Interviewer: The target is lactoylglutathione lyase from Lactobacillaceae: MKARKLNIKTIPAQDTNRAYRFWRDVFDLPQVGAQSERRLAVDHEELSFVEGTPEKDFELLVRDHEAELEQHLKNNFVPIIKREERFGDKVALTVRDSEGNEVTIEGNRNK

The starting minibinder is: PNLDPDTMTPEDAAQLEAEMIAITAILYGESDISEETDRELRARFDDLQVRRLAYQARIAAEQ

In silico complex, binder last:
């Protein structure tokens, strides 16, 4: 998955290590520093994983097309809970992360 | 829940989705699940996904 922007960089979690693994592997976010530090970045800014309850406002902008996103989410065992079409040939796929957060992934609609 | 996509209700589909989400959380958790359990959970997820997609296709065709 080719992430380019995330609107909110503070991620609430019940298990911050589980959240780190999910966001690293499902969203393919680059690691910052040593692997043992469990630090990820997107759009030149580091994520923070903090103890907290799930939230619904996460928007992740990606360069991928819908078919690529669907296959990647399937391969990582993440169900798509909502699909909506957006302006400009965009598509939004909503998933839940390991902590219950709703993350809306905006990519490009397949023609 | 009824897992037959031809007769599944919206409530059955919601329970199926909830099971898939629960499987995701287990696969990314710190628990030391056995290789056999991991394989079974992944296979279960794939089976539920096939059923869920068939249900969604039926519902779309009925509209």
């Amino acid at each position: 998955m080719k992430a380019r922007k995330l609107n909110i960089k503070t991620i609430p979690a019940q298990d911050t290590n589980r959240a780190y693994r999910f966001w690293r592997d499902v969203f393919d976010l680059p690691q910052v520093g040593a692997q043992s530090e469990r630090r990820l970045a997107v759009d030149h800014e580091e994520l923070s994983f903090v103890e907290g309850t799930p939230e619904k406002d996460f928007e992740l902008l990606v360069r991928d097309h819908e078919a690529e996103l669907e296959q990647h989410l399937k391969n990582n065992f993440v169900p798509i809970i909502k699909r909506e079409e957006r302006f400009g040939d965009k598509v939004a796929l909503t998933v839940r992360d390991s902590e219950g957060n709703e993350v809306t992934i905006e990519g490009n609609r397949n023609k | 829940p009824n897992l037959d996509p031809d007769t599944m209700t919206p409530e059955d589909a919601a329970q199926l989705e909830a099971e898939m989400i629960a499987i995701t959380a287990i696969l990314y958790g710190e628990s030391d699940i056995s290789e056999e359990t991991d394989r079974e959970l992944r296979a279960r997820f794939d089976d539920l996904q096939v059923r869920r997609l068939a249900y969604q296709a039926r519902i779309a065709a009925e509209q």

Nothing here is measured, and every structure and effect on binding is a model's prediction.

Sort the binder mutation Glu30Asp into one of three predicted bins: stronger binder, weaker binder, or no change.

Designer: No change, so the starting design remains the baseline. Glu30 sits in a binder loop, forming a salt bridge with target Arg21 while lying near the like charge of target Asp15. The shorter aspartate makes no lasting contact. Losing an attraction and a repulsion together may roughly cancel out.

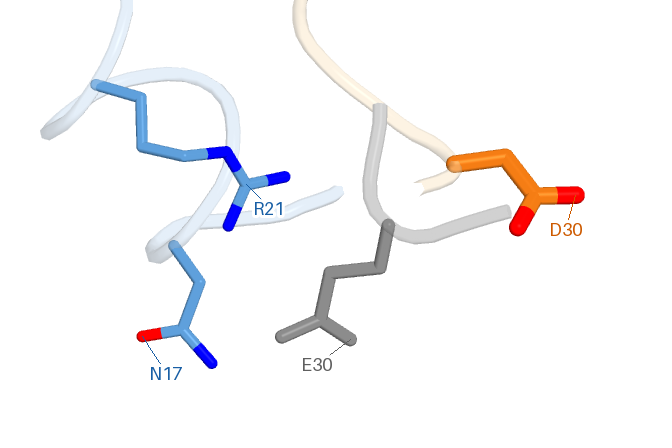
Glu30Asp near target Asn17 and Arg21, with the old side chain gray, the new one orange and target residues blue. In every panel, a dashed line is a polar contact in that particular model; some don't hold up in repeat predictions, and the text doesn't count them.

Interviewer: Does Met20Arg strengthen or weaken the modelled complex?

Designer: It weakens it greatly. Met20, on the binder's first helix, rests against target Pro79. Arginine still reaches that proline, but binder Glu17 loses its contact with target Ile81. A charged side chain is probably a poorer partner than methionine for the nonpolar proline ring.

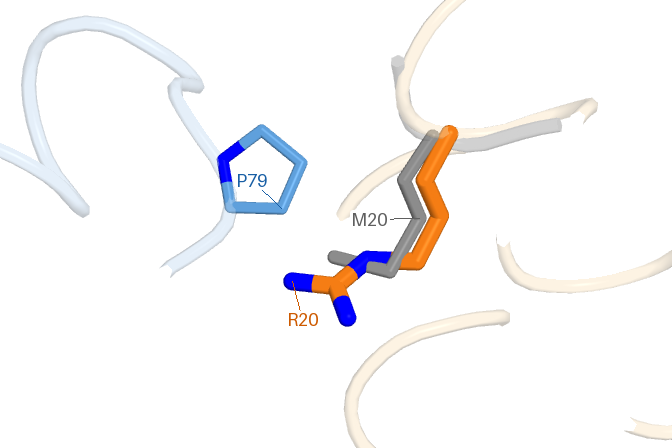
Met20Arg beside target Pro79.

Interviewer: With Ile21Arg, is the binder predicted to become less sticky toward the target?

Designer: Yes, much less sticky. Ile21, also on the binder's first helix, lies against target Arg96. Arginine keeps that contact but brings two positive charges together, which likely causes repulsion. Binder Glu17 also parts from target Ile81, and binder Thr24 from target Val78.

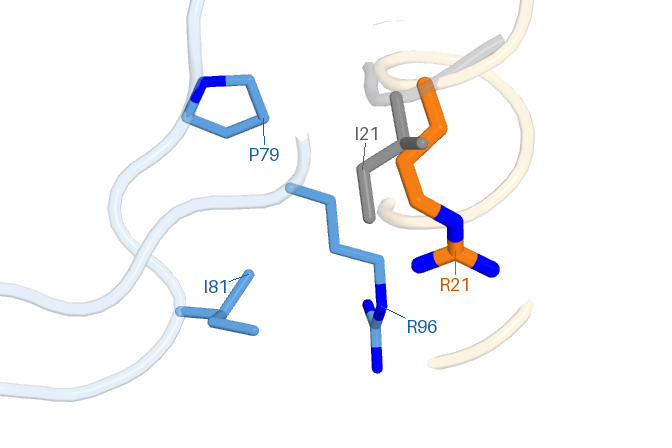
Ile21Arg with target Pro79, Ile81 and Arg96.

Interviewer: Where does the prediction put Ile21Val: stronger, weaker, or unchanged?

Designer: About unchanged, so the baseline keeps isoleucine. Valine is a carbon smaller but still nonpolar and branched, and it still touches target Arg96. Binder Glu17 gains a salt bridge to that arginine, with no evident net benefit.

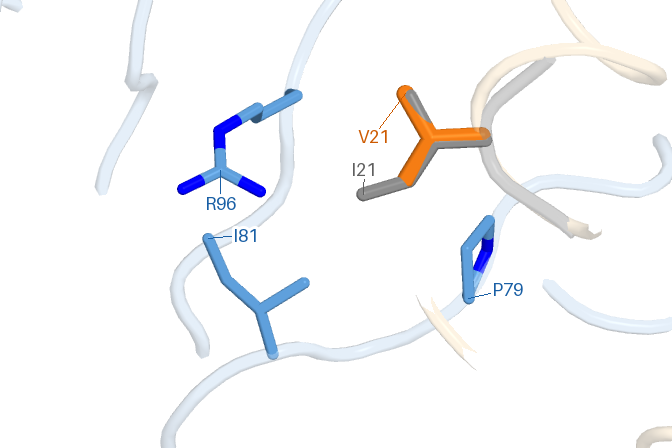
Ile21Val with target Pro79, Ile81 and Arg96.

Interviewer: Is Ile26Val expected to strengthen or weaken the complex?

Designer: Neither. Binder position 26 is on the first helix, but neither isoleucine nor valine holds a contact with the target there, so trimming the side chain plausibly costs the interface nothing.

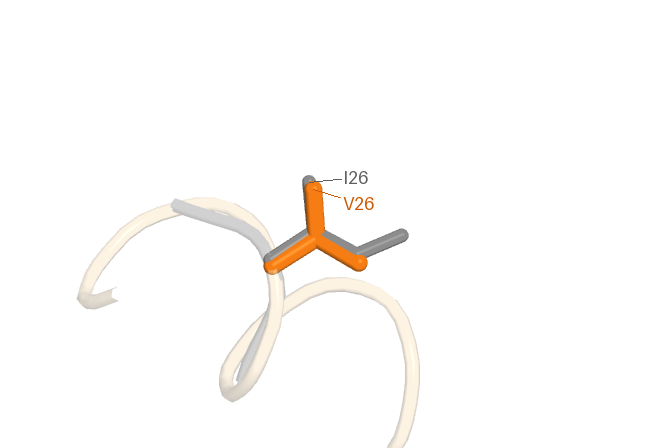
Ile26Val, with no target residue near enough to show.

Interviewer: Does Arg42Lys make the binder less sticky in the model?

Designer: No, it becomes stickier, and this mutant is the new baseline. Position 42, on the binder's second helix, leans on target Phe77 with either residue. Both offer a positive charge at the end of a hydrocarbon stem that can lie against a ring. The slimmer lysine may fit more easily, but the contacts don't explain the gain.

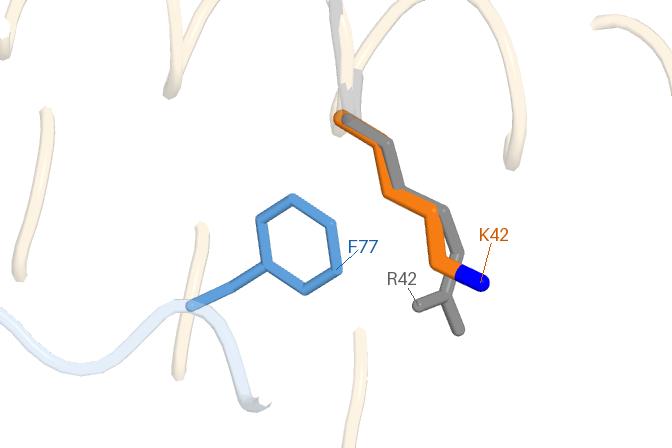
Arg42Lys beside target Phe77.

Interviewer: On that baseline, which predicted bin takes Ile26Thr: stronger, weaker, or no change?

Designer: No change, and Ile26 stays. Threonine adds a polar hydroxyl at this binder position but, like isoleucine, has no persistent partner on the target. Together with the valine mutant, this suggests a tolerant position outside the interface.

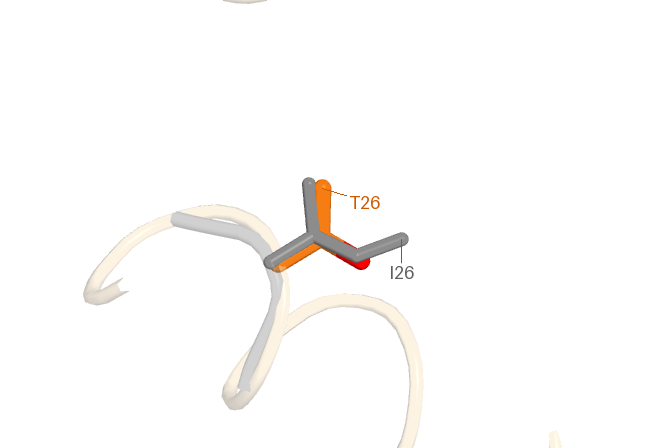
Ile26Thr, with no target residue within drawing distance.

Interviewer: Does Thr24Leu strengthen or weaken the predicted complex?

Designer: It weakens it. Thr24, on the binder's first helix, nestles against target Phe22 and Val78 and hydrogen-bonds to the backbone of target Phe77. Leucine touches only Phe77, and the binder sits differently on the target. Being larger and lacking a hydroxyl, leucine probably cannot reproduce threonine's combination of close fit and hydrogen bonding.

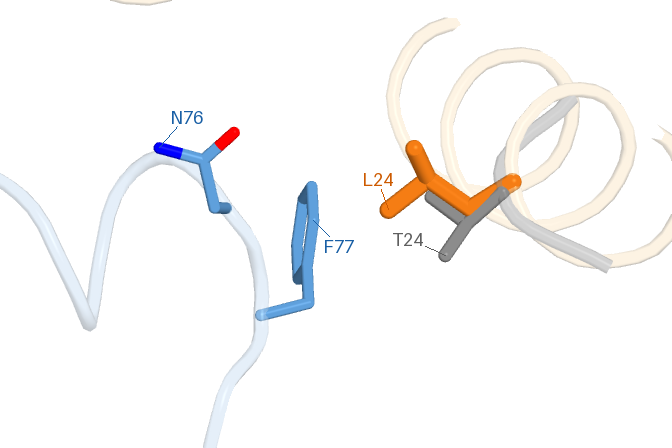
Thr24Leu near target Asn76 and Phe77, with the old binder laid onto the new pose.

Interviewer: With Leu27Ala, should we expect a less sticky binder?

Designer: Yes, the prediction is far less sticky. Leu27, on the binder's first helix, lies against target Phe77. Alanine still touches that residue but offers much less nonpolar surface, which may let the helix shift. Binder Ile23, Thr24 and Ala25 pick up contacts with target Phe77, Ser98 and Arg18, respectively. Meanwhile binder Glu17 leaves target Ile81, Thr24 leaves target Val78, and binder Tyr28 loses a hydrogen bond to target Asn76.

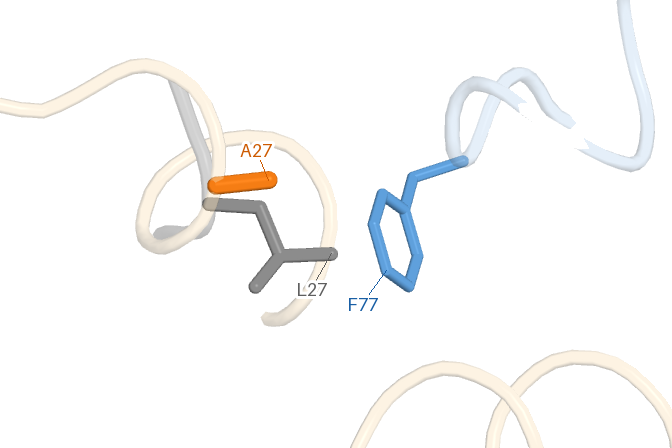
Leu27Ala beside target Phe77.

Interviewer: Sort Glu17Trp by its prediction: stronger, weaker, or no change.

Designer: Much weaker. Glu17, on the binder's first helix, touches target Ile81, and tryptophan reaches both Ile81 and Pro79. However, binder Thr24 loses target Phe22, binder Tyr28 loses its backbone hydrogen bond to target Arg21, and binder Arg52 loses its bond to the backbone of target Ile80. The bulky ring seems to gain local contact by disturbing the wider fit.

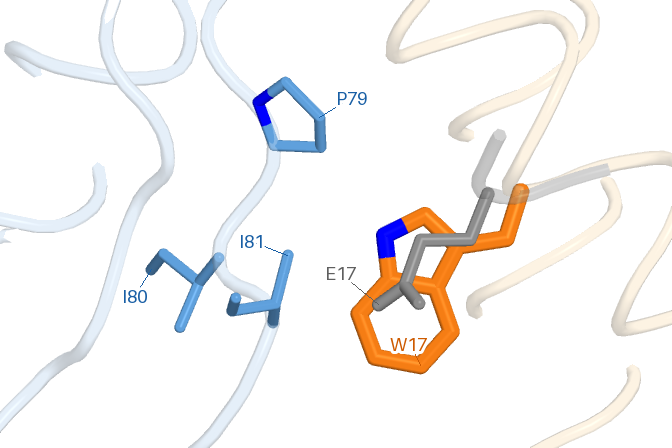
Glu17Trp with target Pro79, Ile80 and Ile81.

Interviewer: Does Tyr28His strengthen or weaken the computed complex?

Designer: It does neither, so tyrosine stays. Tyr28, on the binder's first helix, sits against target Arg21, Phe22 and Val26. Its backbone hydrogen-bonds to that arginine, and it also bonds to both the backbone and side chain of target Asn76. Histidine retains Phe22, Val26 and the bond to the Asn76 backbone, although binder Thr24 loses Phe22. A smaller polar aromatic ring apparently preserves enough.

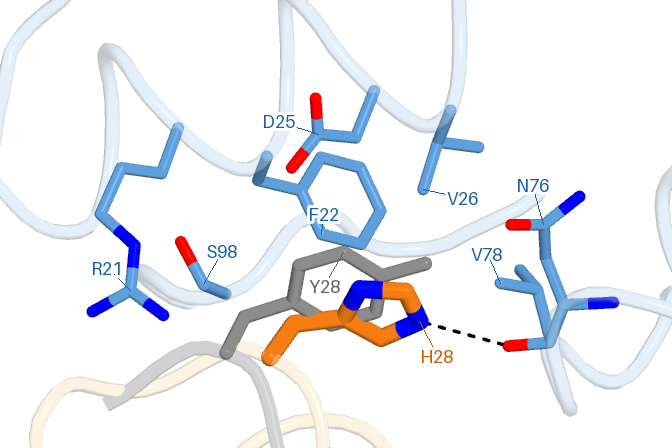
Tyr28His among target Arg21, Phe22, Val26 and Asn76.

Interviewer: With Lys42 now in the binder, does Ile21Arg reduce predicted stickiness?

Designer: Yes, sharply again. Where isoleucine offers target Arg96 a neutral surface, arginine brings a like charge, and the same contacts with target Ile81 and Val78 disappear. Relative to this baseline, binder Glu30 gains packing and a salt bridge with target Arg21, but that apparently cannot offset the damage.

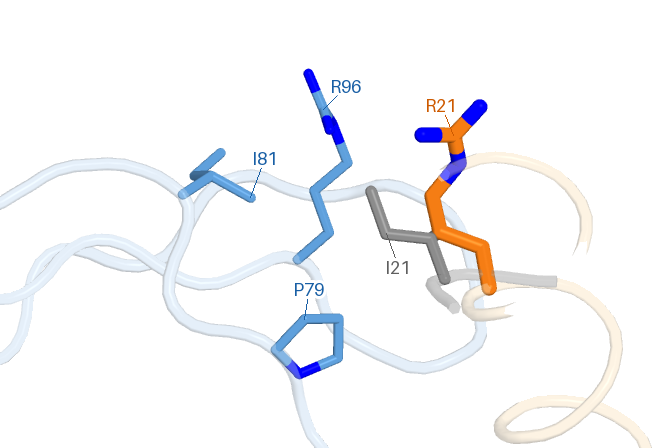
Ile21Arg shown against target Pro79, Ile81 and Arg96.

Interviewer: Is Tyr28Pro predicted to be a stronger binder, a weaker one, or no different?

Designer: A far weaker one. The model cannot place this mutant reliably, so there are no new contacts to describe. Proline lacks the aromatic ring and hydroxyl that tyrosine presents to target Phe22, Val26 and Asn76. It may also distort the helix, since its backbone nitrogen cannot donate a hydrogen bond.

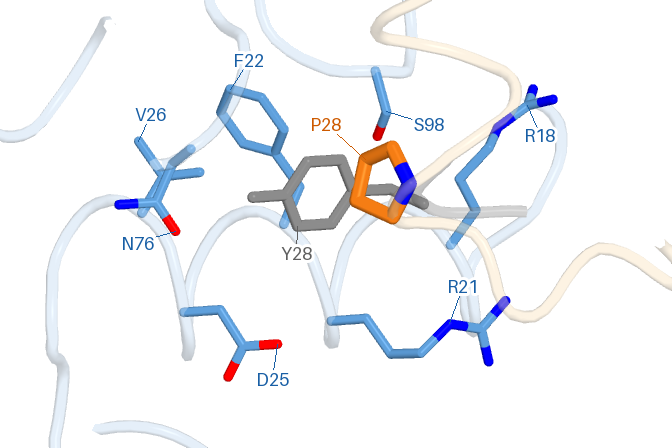
Tyr28Pro laid onto the earlier design's pose, near target Arg21, Phe22, Val26 and Asn76.

Interviewer: In the model, does Thr24Ile strengthen or weaken the complex?

Designer: It weakens it severely. Isoleucine branches as threonine does, but is larger and has no hydroxyl. It touches target Phe77 and Ser98, giving up Phe22, Val78 and the bond to the Phe77 backbone. Binder Ala25 gains target Arg18, but binder Glu17 and Met20 lose target Ile81 and Pro79, and binder Tyr28 loses a bond to target Asn76. As with leucine, the site seems to prefer something small and polar.

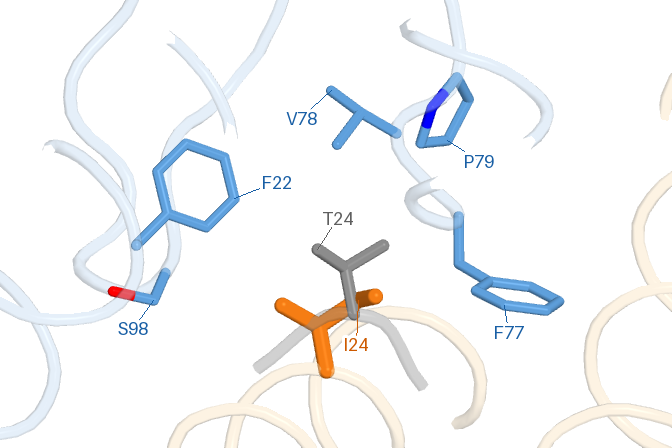
Thr24Ile among target Phe22, Phe77, Val78, Pro79 and Ser98.

Interviewer: Is the Asp46Glu mutant expected to be less sticky?

Designer: No, about equally sticky, and the baseline stands. Asp46, on the binder's second helix, only grazes target Lys74 and Phe77. The longer glutamate settles against Phe77, and binder Glu30 gains contact with target Asn17. Extra contact alone does not guarantee better predicted binding.

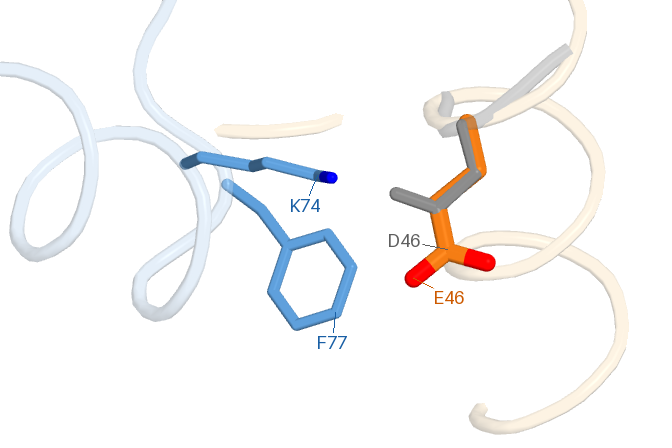
Asp46Glu near target Lys74 and Phe77.

Interviewer: How does the model sort Tyr28Leu: stronger, weaker, or no change?

Designer: Far weaker, with no trustworthy placement on the target. Leucine suits helices and is nonpolar, so those qualities alone seem insufficient here. Of the residues tried, tyrosine and histidine share what leucine and proline lack: a flat ring for target Phe22 and Val26, and a polar group for the backbone of target Asn76. These mutants don't separate the two features.

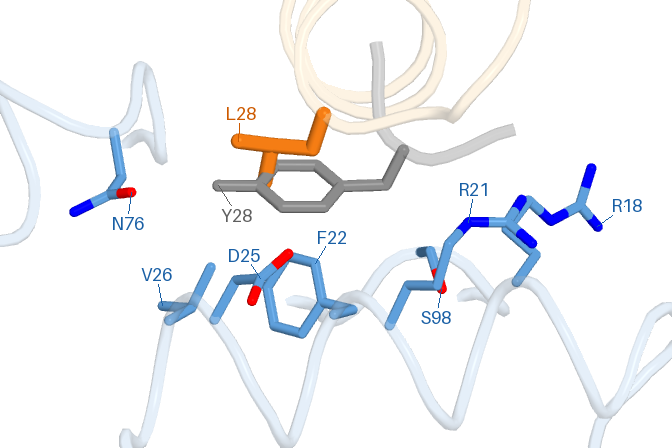
Tyr28Leu with target Arg21, Phe22, Val26 and Asn76.

Interviewer: Does Arg52Leu strengthen or weaken the predicted complex?

Designer: It strengthens it, so Leu52 joins Lys42 in the baseline. Arg52, on the binder's second helix, hydrogen-bonds to the backbone of target Ile80, whereas leucine rests against target Ile81. That nonpolar pairing may be the benefit, though other contacts move too. Binder Glu17 gains a salt bridge to target Arg96, binder Ile21 reaches target Gly100, and binder Thr24 trades target Val78 for Ser98. Hydrogen bonds from binder Tyr28 to the target Asn76 side chain and from the binder Gly29 backbone to target Arg21 are lost.

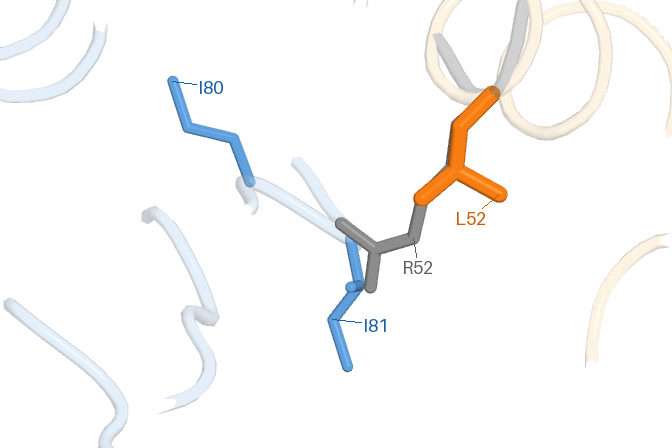
Arg52Leu near target Ile80 and Ile81, with the old binder laid onto the new pose.

Interviewer: With Lys42Arg, which restores the original residue, is the binder predicted to be less sticky?

Designer: No, about equally sticky, so lysine stays. Both side chains lie against target Phe77, as before. Lysine's earlier advantage doesn't show with Leu52 present, so it may depend on context, and the contacts don't say why.

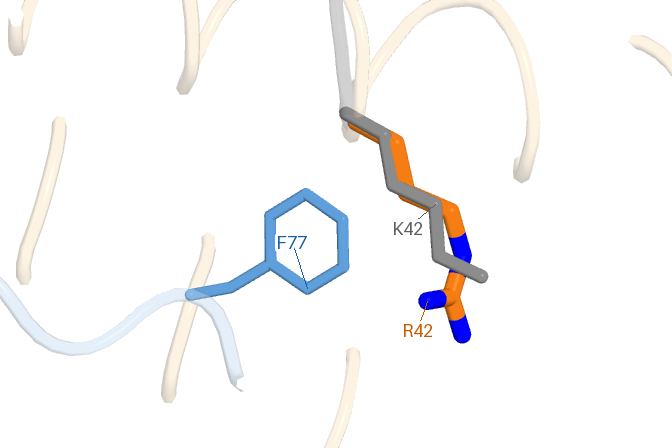
Lys42Arg beside target Phe77.

Interviewer: Which design comes out best overall?

Designer: Arg42Lys/Arg52Leu, which is predicted to bind far better than the starting design and has a confidently modelled interface. Its sequence is: PNLDPDTMTPEDAAQLEAEMIAITAILYGESDISEETDRELKARFDDLQVRLLAYQARIAAEQ

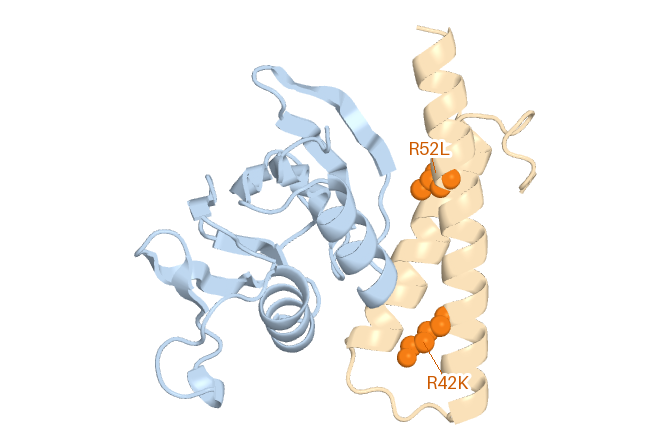
The whole final complex, with the target pale blue, the binder pale orange and the Arg42Lys/Arg52Leu side chains as orange spheres.

Interviewer: What does this target want from a binder?

Designer: The predictions favor covering the target's nonpolar stretch from Phe77 to Ile81 with both helices. Binder Leu27 and Lys42 meet Phe77, Met20 meets Pro79, Phe45 spans Phe77 to Pro79, and Leu52 meets Ile81. Sizeable nonpolar side chains are preferred at binder positions 20, 27 and 52, while 42 takes lysine or arginine once Leu52 is present. Binder Gln49, Leu53 and Gln56 add contacts at target Ile80 and Ile81, the glutamines bonding to the backbone, though no mutant probes them or Phe45.

The predictions also favor a small hydrogen-bonding threonine at binder position 24, a polar aromatic ring at 28, and isoleucine or valine at 21 beside target Arg96, which binder Glu17 pairs with. The modest changes tried at binder positions 26, 30 and 46 make little difference.

What they disfavor in the binder is arginine at 20 or 21, tryptophan at 17, larger nonpolar residues at 24, alanine at 27, and leucine or proline at 28.